# Designing a minibinder against a Hint domain-containing protein

The target is a Hedgehog/Intein (Hint) domain-containing protein from Roseobacteraceae.

Target sequence, possibly a single domain of that protein: MTQIMSRVAQGQPLRVTLPLCRSGLGLGTNVMTADGAIPVEFLTPGDRIVTRDAGLIDLTDIAVRTVPMGDLVRIRPSVLDEVGDGRDLVISARQKVLIRDWRAQAMFGKPAVLVEARKMADGAYFTHLTGAAPMRLFQLTLKGGTHLMQIAGGMVVTSVKTPKKVTVSKG

Starting minibinder sequence: QDKLLEKFIENFLKYGPPKLAKILEENIPKVKKKFDNAKKALKKDGGDDDDDGEDKAQDLLIKLYRFLIELYKKQNQ

Folding the sequences together gives this model.
């Protein structure tokens, strides 16, 4: 046992900063493309993604990240699809999703709201997962910036966001 | 000020699922108490109020929604 780990009170780390992965689609997420629904792990740059805001947009890059299961939200099929396709959607807890059903009006007083999936967690339709098991997330970058990507079953999610704006202006 | 709570109740009774709207209507005092407690918890969170009000408002409304789900589950068990 090393004694160096006890610089501060035992069992209390000095500080921990763990940023959540801001976006990402779990393995098996069916993304709508010009060629139909394609699981995210089979997409390649050059595929044309169906977007709600701009039609077909070229996929330019795919990044794969490994995150603990506790960084994910699972969305039940009853929210996404009335047909018996049955597949839960698993995404980053920080992934923004477009809420356009009764929840937008009932909860927020708006016809549609972009909300991080974790904020929608209710233990029924959106479940914030727990655990440390490693899970892959696929981050999709589309041409021309952030778009509203169509997922099979009706869910709409954002593509990779533009980097954060400059925190301090030159001055 | 509780205009945010009043608006949530109005919108949820009008647009929410009937079973959850009934739970809300039957439990207004509990929902108000939950809102007040959540509001106090946000004020004590670090003592810093430079967050934008929209995030805090959104968080409060989400907590009320989750509370209605919990009440519904208790009544159906």
């Amino acid at each position: 046992m090393t004694q160096i780990m006890s610089r501060v009170a035992q069992g209390q780390p000095l500080r921990v900063t763990l940023p959540l992965c801001r976006s990402g689609l779990g393995l098996g997420t069916n993304v709508m493309t010009a060629d139909g629904a394609i699981p995210v792990e089979f997409l390649t740059p050059g595929d044309r993604i169906v977007t709600r805001d701009a039609g077909l947009i070229d996929l330019t890059d795919i990044a794969v990240r490994t995150v603990p299961m506790g960084d994910l939200v699972r969305i039940r099929p009853s929210v996404l699809d009335e047909v018996g396709d049955g597949r839960d959607l698993v995404i980053s807890a920080r992934q923004k999703v477009l809420i356009r059903d009764w929840r937008a009006q009932a909860m927020f007083g708006k016809p549609a709201v972009l909300v991080e999936a974790r904020k929608m967690a209710d233990g029924a339709y959106f479940t914030h997962l727990t655990g440390a098991a490693p899970m892959r997330l696929f981050q999709l970058t589309l041409k021309g910036g952030t778009h509203l990507m169509q997922i099979a079953g009706g869910m709409v999610v954002t593509s990779v966001k533009t980097p954060k704006k400059v925190t301090v202006s030159k001055g | 000020q509780d205009k945010l709570l009043e608006k949530f109740i109005e919108n949820f009774l009008k647009y929410g699922p009937p079973k959850l709207a009934k739970i809300l209507e039957e439990n207004i005092p509990k929902v108000k108490k939950k809102f007040d407690n959540a509001k106090k918890a946000l004020k004590k969170d670090g003592g810093d109020d430079d967050d934008d009000g929209e995030d805090k408002a959104q968080d409060l409304l989400i907590k009320l929604y989750r509370f209605l789900i919990e009440l519904y589950k208790k009544q159906n068990q």

Structures and outcomes alike are computed predictions here, not laboratory measurements.

1. Let's talk about the binder mutation Q58M. It leaves predicted binding about where it is in the starting design. Position 58 sits in the binder's third helix, where glutamine rests against the target's F108. Methionine keeps that contact and also reaches the target's V113 and V115. A flexible, nonpolar side chain looks like a natural partner for these hydrophobic residues, yet the added contacts bring no clear benefit. The starting design remains the running best.

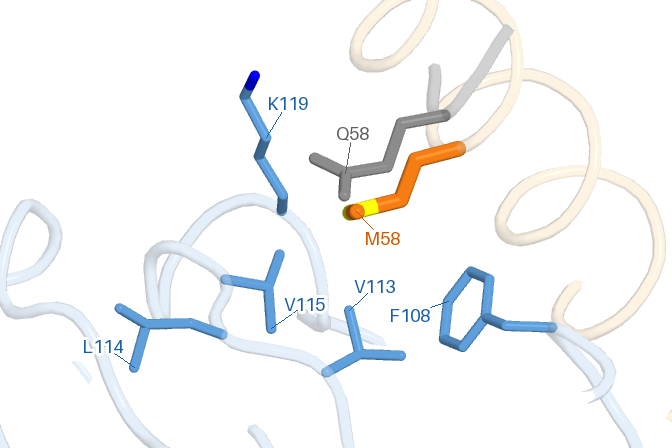
Q58M, with the old side chain in gray, the new one in orange, and target residues including F108, V113 and V115 in blue. These views use one predicted model apiece and draw its polar contacts as dashes; the text goes by what most predictions agree on, which may be fewer bonds.

2. Now take F8W with Y65M. The predicted direction for binding is downward. In the running best, F8 in the first helix leans on the target's M107. Y65, in the third helix, lies against the target's W102, M107 and D122 and makes a hydrogen bond to D122. The variant cannot be placed on the target with confidence, so its contacts are unknown. Tryptophan may be too bulky at position 8, or position 65 may need tyrosine's ring and hydroxyl, but we cannot separate the two effects. Neither mutation is kept.

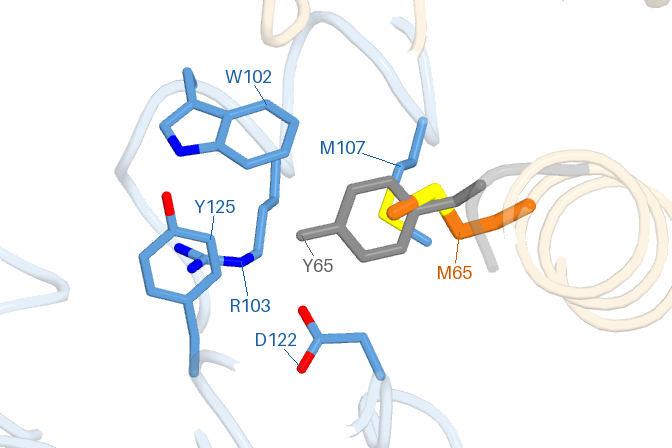
Y65M, shown with the target's W102, R103, M107, D122 and Y125.

3. Modeling suggests that, with I69M, the binder gains affinity for the target. Isoleucine at this third-helix position only grazes the target's D122, and methionine makes similarly faint contact with the target's A124. The contacts therefore do little to explain the gain. One possibility is that methionine, which lacks isoleucine's branch near the backbone, sits more comfortably in the helix. This variant becomes the running best.

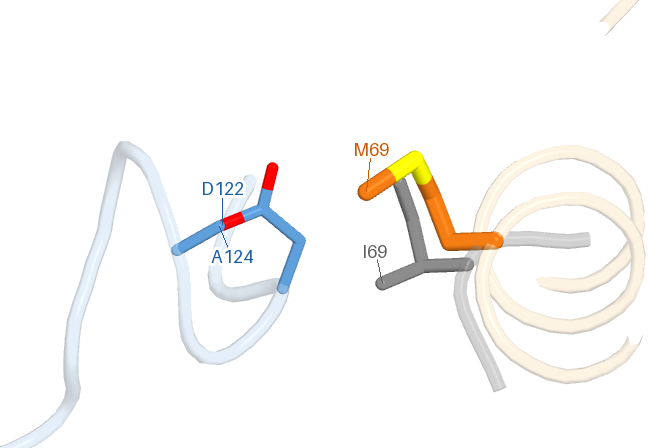
I69M, shown with the target's D122 and A124.

4. Let's talk about D50W with Q58M. Together they make little difference to predicted binding. Position 50 lies in a binder loop, and neither aspartate nor tryptophan has a lasting contact with the target there, so the large new ring finds no partner. At position 58, methionine keeps glutamine's contact with the target's F108 and adds the target's V115. Once more, extra hydrophobic contact comes without a clear gain. The running best still carries only I69M.

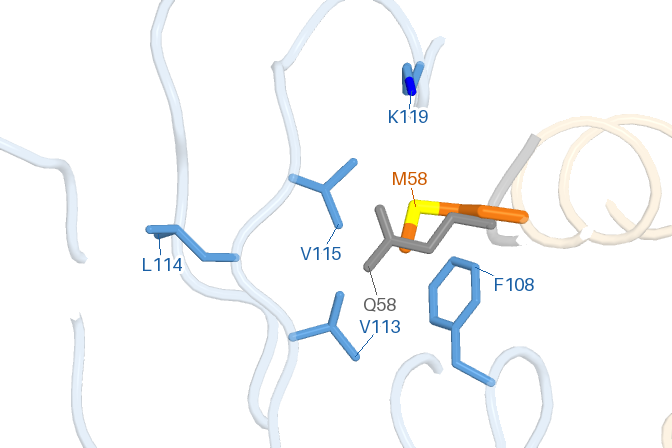
Q58M, shown with the target's F108, V113, L114, V115 and K119.

5. Now take G16E with D55E. Predicted binding moves sharply downward. G16 sits in the loop after the binder's first helix and brushes the target's W102 and A106, while D55, in the third helix, has no stable partner on the target. No reliable bound arrangement emerges for the variant. Glycine takes up little room and allows backbone turns that other residues resist, so glutamate could distort the loop or crowd the target. That is an inference, since the two mutations arrive together. The running best is unchanged.

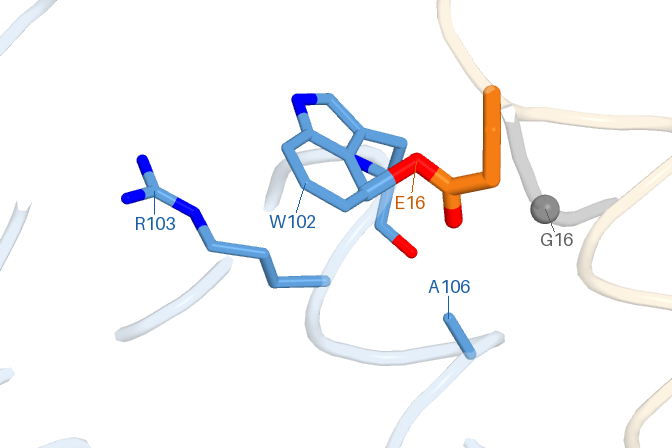
G16E, shown with the target's W102, R103 and A106.

6. Modeling suggests that, with D49S and Q58M, the binder gains affinity. Position 49 is in a binder loop and holds no steady contact with the target as either aspartate or serine. M58 again touches the target's F108 and V115, where glutamine touches only F108. Since Q58M has been neutral both alone and with D50W, we cannot simply credit that packing. Removing a charge from a very acidic loop may help, by itself or together with the methionine, but the contacts do not settle it. Both mutations join I69M in the running best.

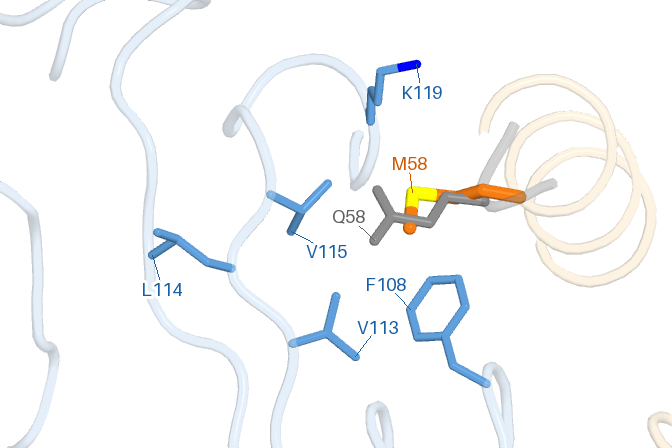
Q58M, shown beside target residues including F108, V113 and V115.

7. Let's talk about R66E. It is predicted to hurt binding badly. From the binder's third helix, arginine donates hydrogen bonds to the backbone of the target's R118, K119 and A121. Glutamate loses those bonds and lies against the target's D122 instead. This puts a negative charge beside another negative charge, and near backbone oxygens that it cannot donate to. Electrostatic repulsion is a plausible reason for the drop, and the mutation is discarded.

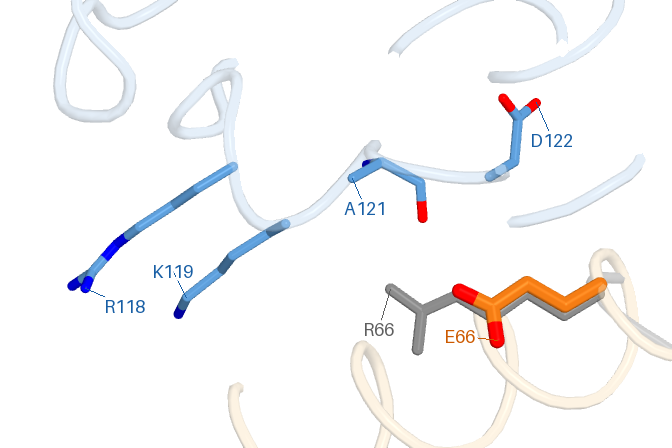
R66E, shown with the target's R118, K119, A121 and D122.

8. Now take F8K with Y65L. The predicted direction is steeply downward. In the running best, both aromatic rings meet the target's M107, and the binder's Y65 also contacts the target's W102 and hydrogen-bonds to its D122. The variant's placement is too uncertain to give new contacts. Lysine brings a charge to a nonpolar contact, and leucine offers neither a ring nor a hydroxyl, so either could be responsible. Both replacements of this aromatic pair have now weakened predicted binding, and the running best keeps F8 and Y65.

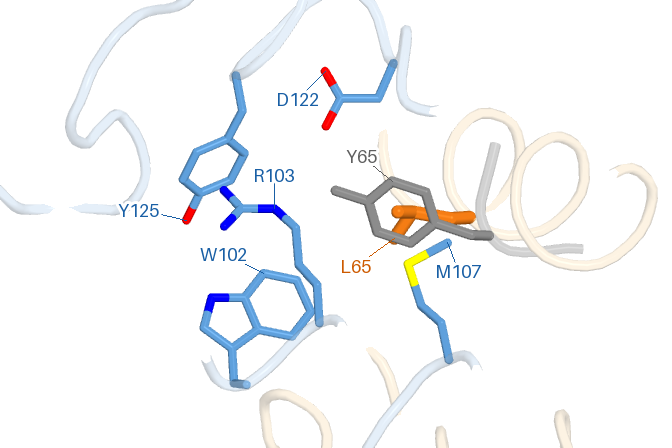
Y65L, with the variant laid onto the earlier design's pose, beside the target's W102, R103, M107, D122 and Y125.

9. Modeling suggests that, with F12A, the binder loses affinity. Phenylalanine in the first helix spans the target's W102 and A106, whereas alanine touches only W102. Its neighbors shift too. The binder's F8 moves from the target's M107 to A106, and the binder's Y15 lets go of the target's Q105 and A106. New contacts, from binder N11 to target Q105 and from binder L20 to target W102, evidently do not compensate. The large ring probably both fills space and sets how this helix sits, so F12 stays.

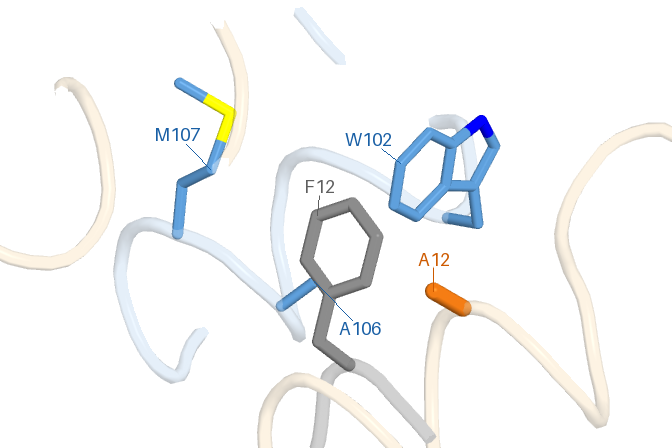
F12A, shown with the target's W102, A106 and M107.

10. Let's talk about F8Y. It is predicted to weaken binding severely. Both side chains rest on the target's M107, so the contacts alone do not explain the loss. The only chemical difference is a hydroxyl, which may be too polar or take up too much room at this spot. Because this mutation comes alone, it shows that binder position 8 is sensitive in its own right, in keeping with the tryptophan and lysine variants. The running best retains phenylalanine.

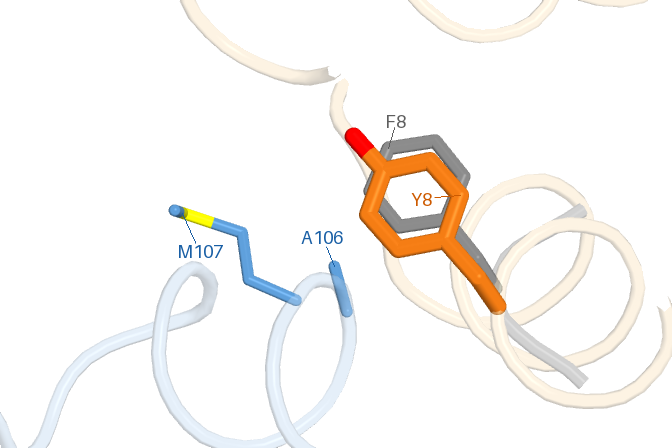
F8Y, shown with the target's A106 and M107.

11. Now take L20D with L61M. Predicted binding falls a long way. L20, in the binder's second helix, lightly touches the target's L80 and W102, and aspartate keeps only a faint contact with W102. L61, in the third helix, sits against the target's F108, and methionine extends that contact to M107. Elsewhere, the binder's K73 loses its hydrogen bond to the backbone of the target's D122. A charge beside hydrophobic residues is a likely cost, though L61M may contribute as well. Neither mutation goes forward.

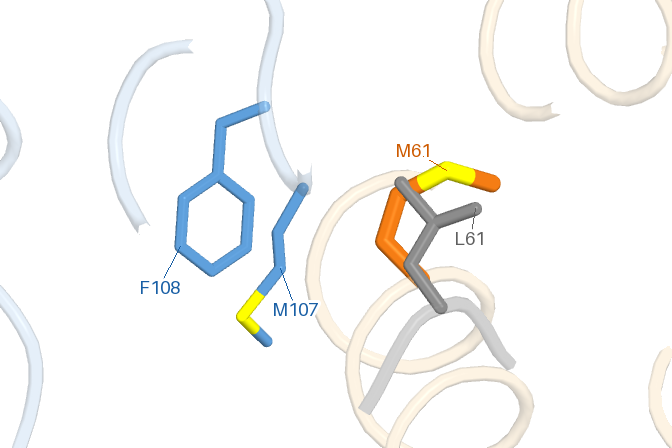
L61M, shown with the target's M107 and F108.

12. Modeling suggests that, with D55E and R66I, the binder gains affinity. Both lie in the third helix. D55 has no regular target contact, but the longer glutamate forms a salt bridge with the target's K119. Isoleucine gives up arginine's backbone hydrogen bonds and settles against the target's D122. In addition, binder F12 gains a hydrogen bond between its backbone and that of target A106, and binder I62 gains contact with target M107. Neither mutation can take sole credit, but the result suggests that R66E suffers more from its charge than from lost bonds, and that G16E is the likelier culprit in its pairing with D55E. This variant becomes the running best.

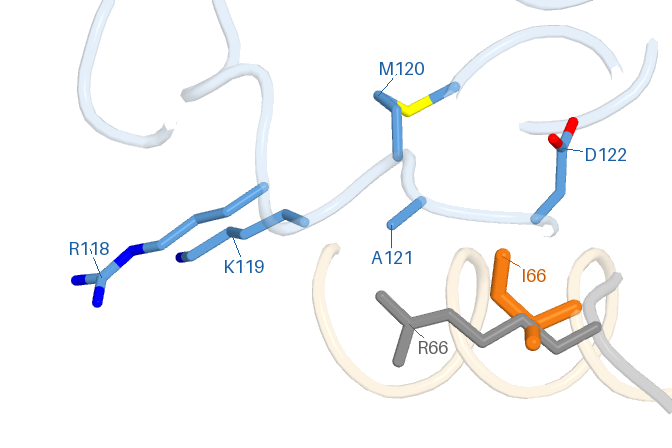
R66I, shown with the target's R118, K119, M120, A121 and D122.

13. Let's talk about L61R with K74E. The pair is predicted to damage binding greatly. In the third helix, arginine keeps leucine's contact with the target's F108, adds the target's M107, and hydrogen-bonds to the M107 backbone. Position 74, further along that helix, has no persistent target contact before or after. Meanwhile, the backbone bond between binder F12 and target A106 disappears, as do the salt bridges from binder K19 to target D81 and from binder E54 to target K110. Fitting a long, charged side chain against a hydrophobic patch may unsettle the wider interface, although the charge reversal at position 74 could also matter. Both mutations are dropped.

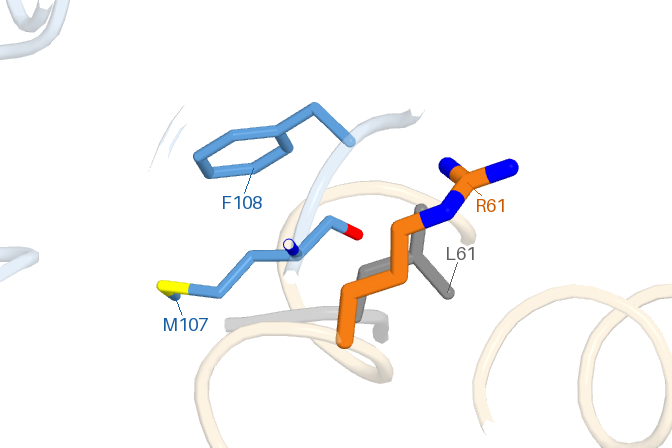
L61R, shown with the target's M107 and F108.

14. Now take K63I. The predicted direction is downward. Neither lysine nor isoleucine at this third-helix position engages the target steadily, so there is no direct explanation. The losses appear elsewhere: the binder's P17 and Y72 both leave the target's L80, and the binder's K19 loses its salt bridge with the target's D81. The mutation may subtly alter the helix or the way the binder sits. The running best keeps K63.

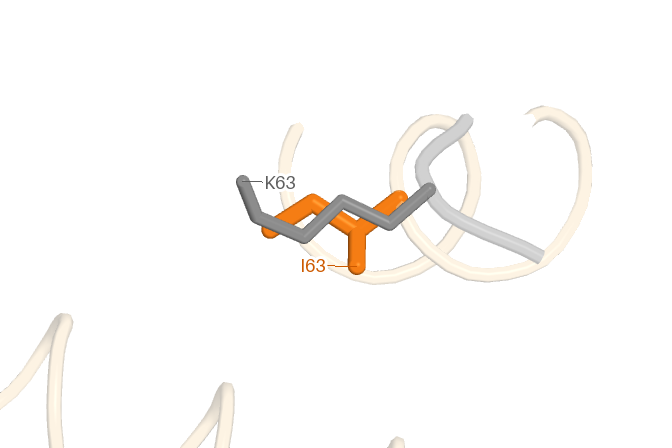
K63I, with no target residue near enough to be drawn.

15. Modeling suggests that, with N11F and P17D, the binder loses a great deal of affinity. In the first helix, phenylalanine keeps asparagine's contact with the target's A106 and extends to the target's G109. In the following loop, proline lies against the target's L80 and W102, but aspartate retains only W102. Binder F12 picks up target M107, and binder I62 picks up target V115, while binder Y65 loses target W102 and the bridge from binder K19 to target D81 breaks. Trading a rigid, nonpolar proline for a charge could explain the loss, but the added bulk at position 11 cannot be excluded. Neither mutation is kept.

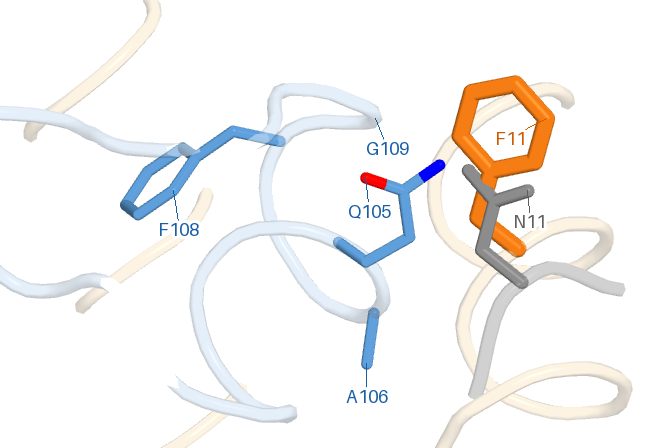
N11F, shown with the target's Q105, A106, F108 and G109.

The best design overall is variant 12, which carries D49S, D55E, Q58M, R66I and I69M. It is predicted to bind far better than the starting design, and its interface is modeled with confidence.

Final minibinder sequence: QDKLLEKFIENFLKYGPPKLAKILEENIPKVKKKFDNAKKALKKDGGDSDDDGEEKAMDLLIKLYIFLMELYKKQNQ

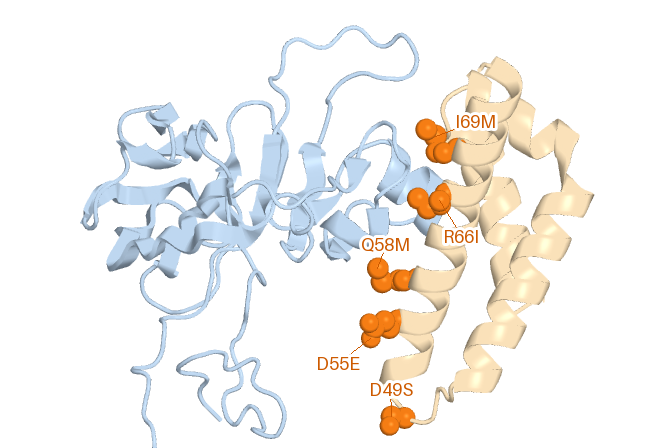
The whole final complex, with the target in pale blue, the binder in pale orange, and the side chains that differ from the start as orange spheres.

So what does this target want from a binder? The predictions favor aromatic and nonpolar side chains over the target's W102, A106, M107 and F108. The binder's first helix supplies F8, F12 and Y15, and single mutations support phenylalanine at both 8 and 12. The third helix supplies M58, L61, I62 and Y65, whose hydroxyl can also bond to the target's D122. Nearby, the binder's P17 and L20 cover the target's L80 and W102, and glycine appears worth keeping at binder position 16, though this evidence comes from paired mutations.

Around that core, the predictions favor complementary charges: binder K19 against target D81, binder E54 against target K110, and binder E55 and D59 against target K119. Beside the target's D122, the favored design places uncharged I66 and M69, with the binder's K73 bonding to the target backbone.

The predictions argue against a hydroxyl on the ring at binder position 8, a small side chain at 12, an acid at 66 and isoleucine at 63. Less directly, they argue against charges at 16, 17, 20 and 61, and against giving up tyrosine at 65. They favor preserving the interface as a whole, since a mutation can add local contacts while predicted binding stays level or falls.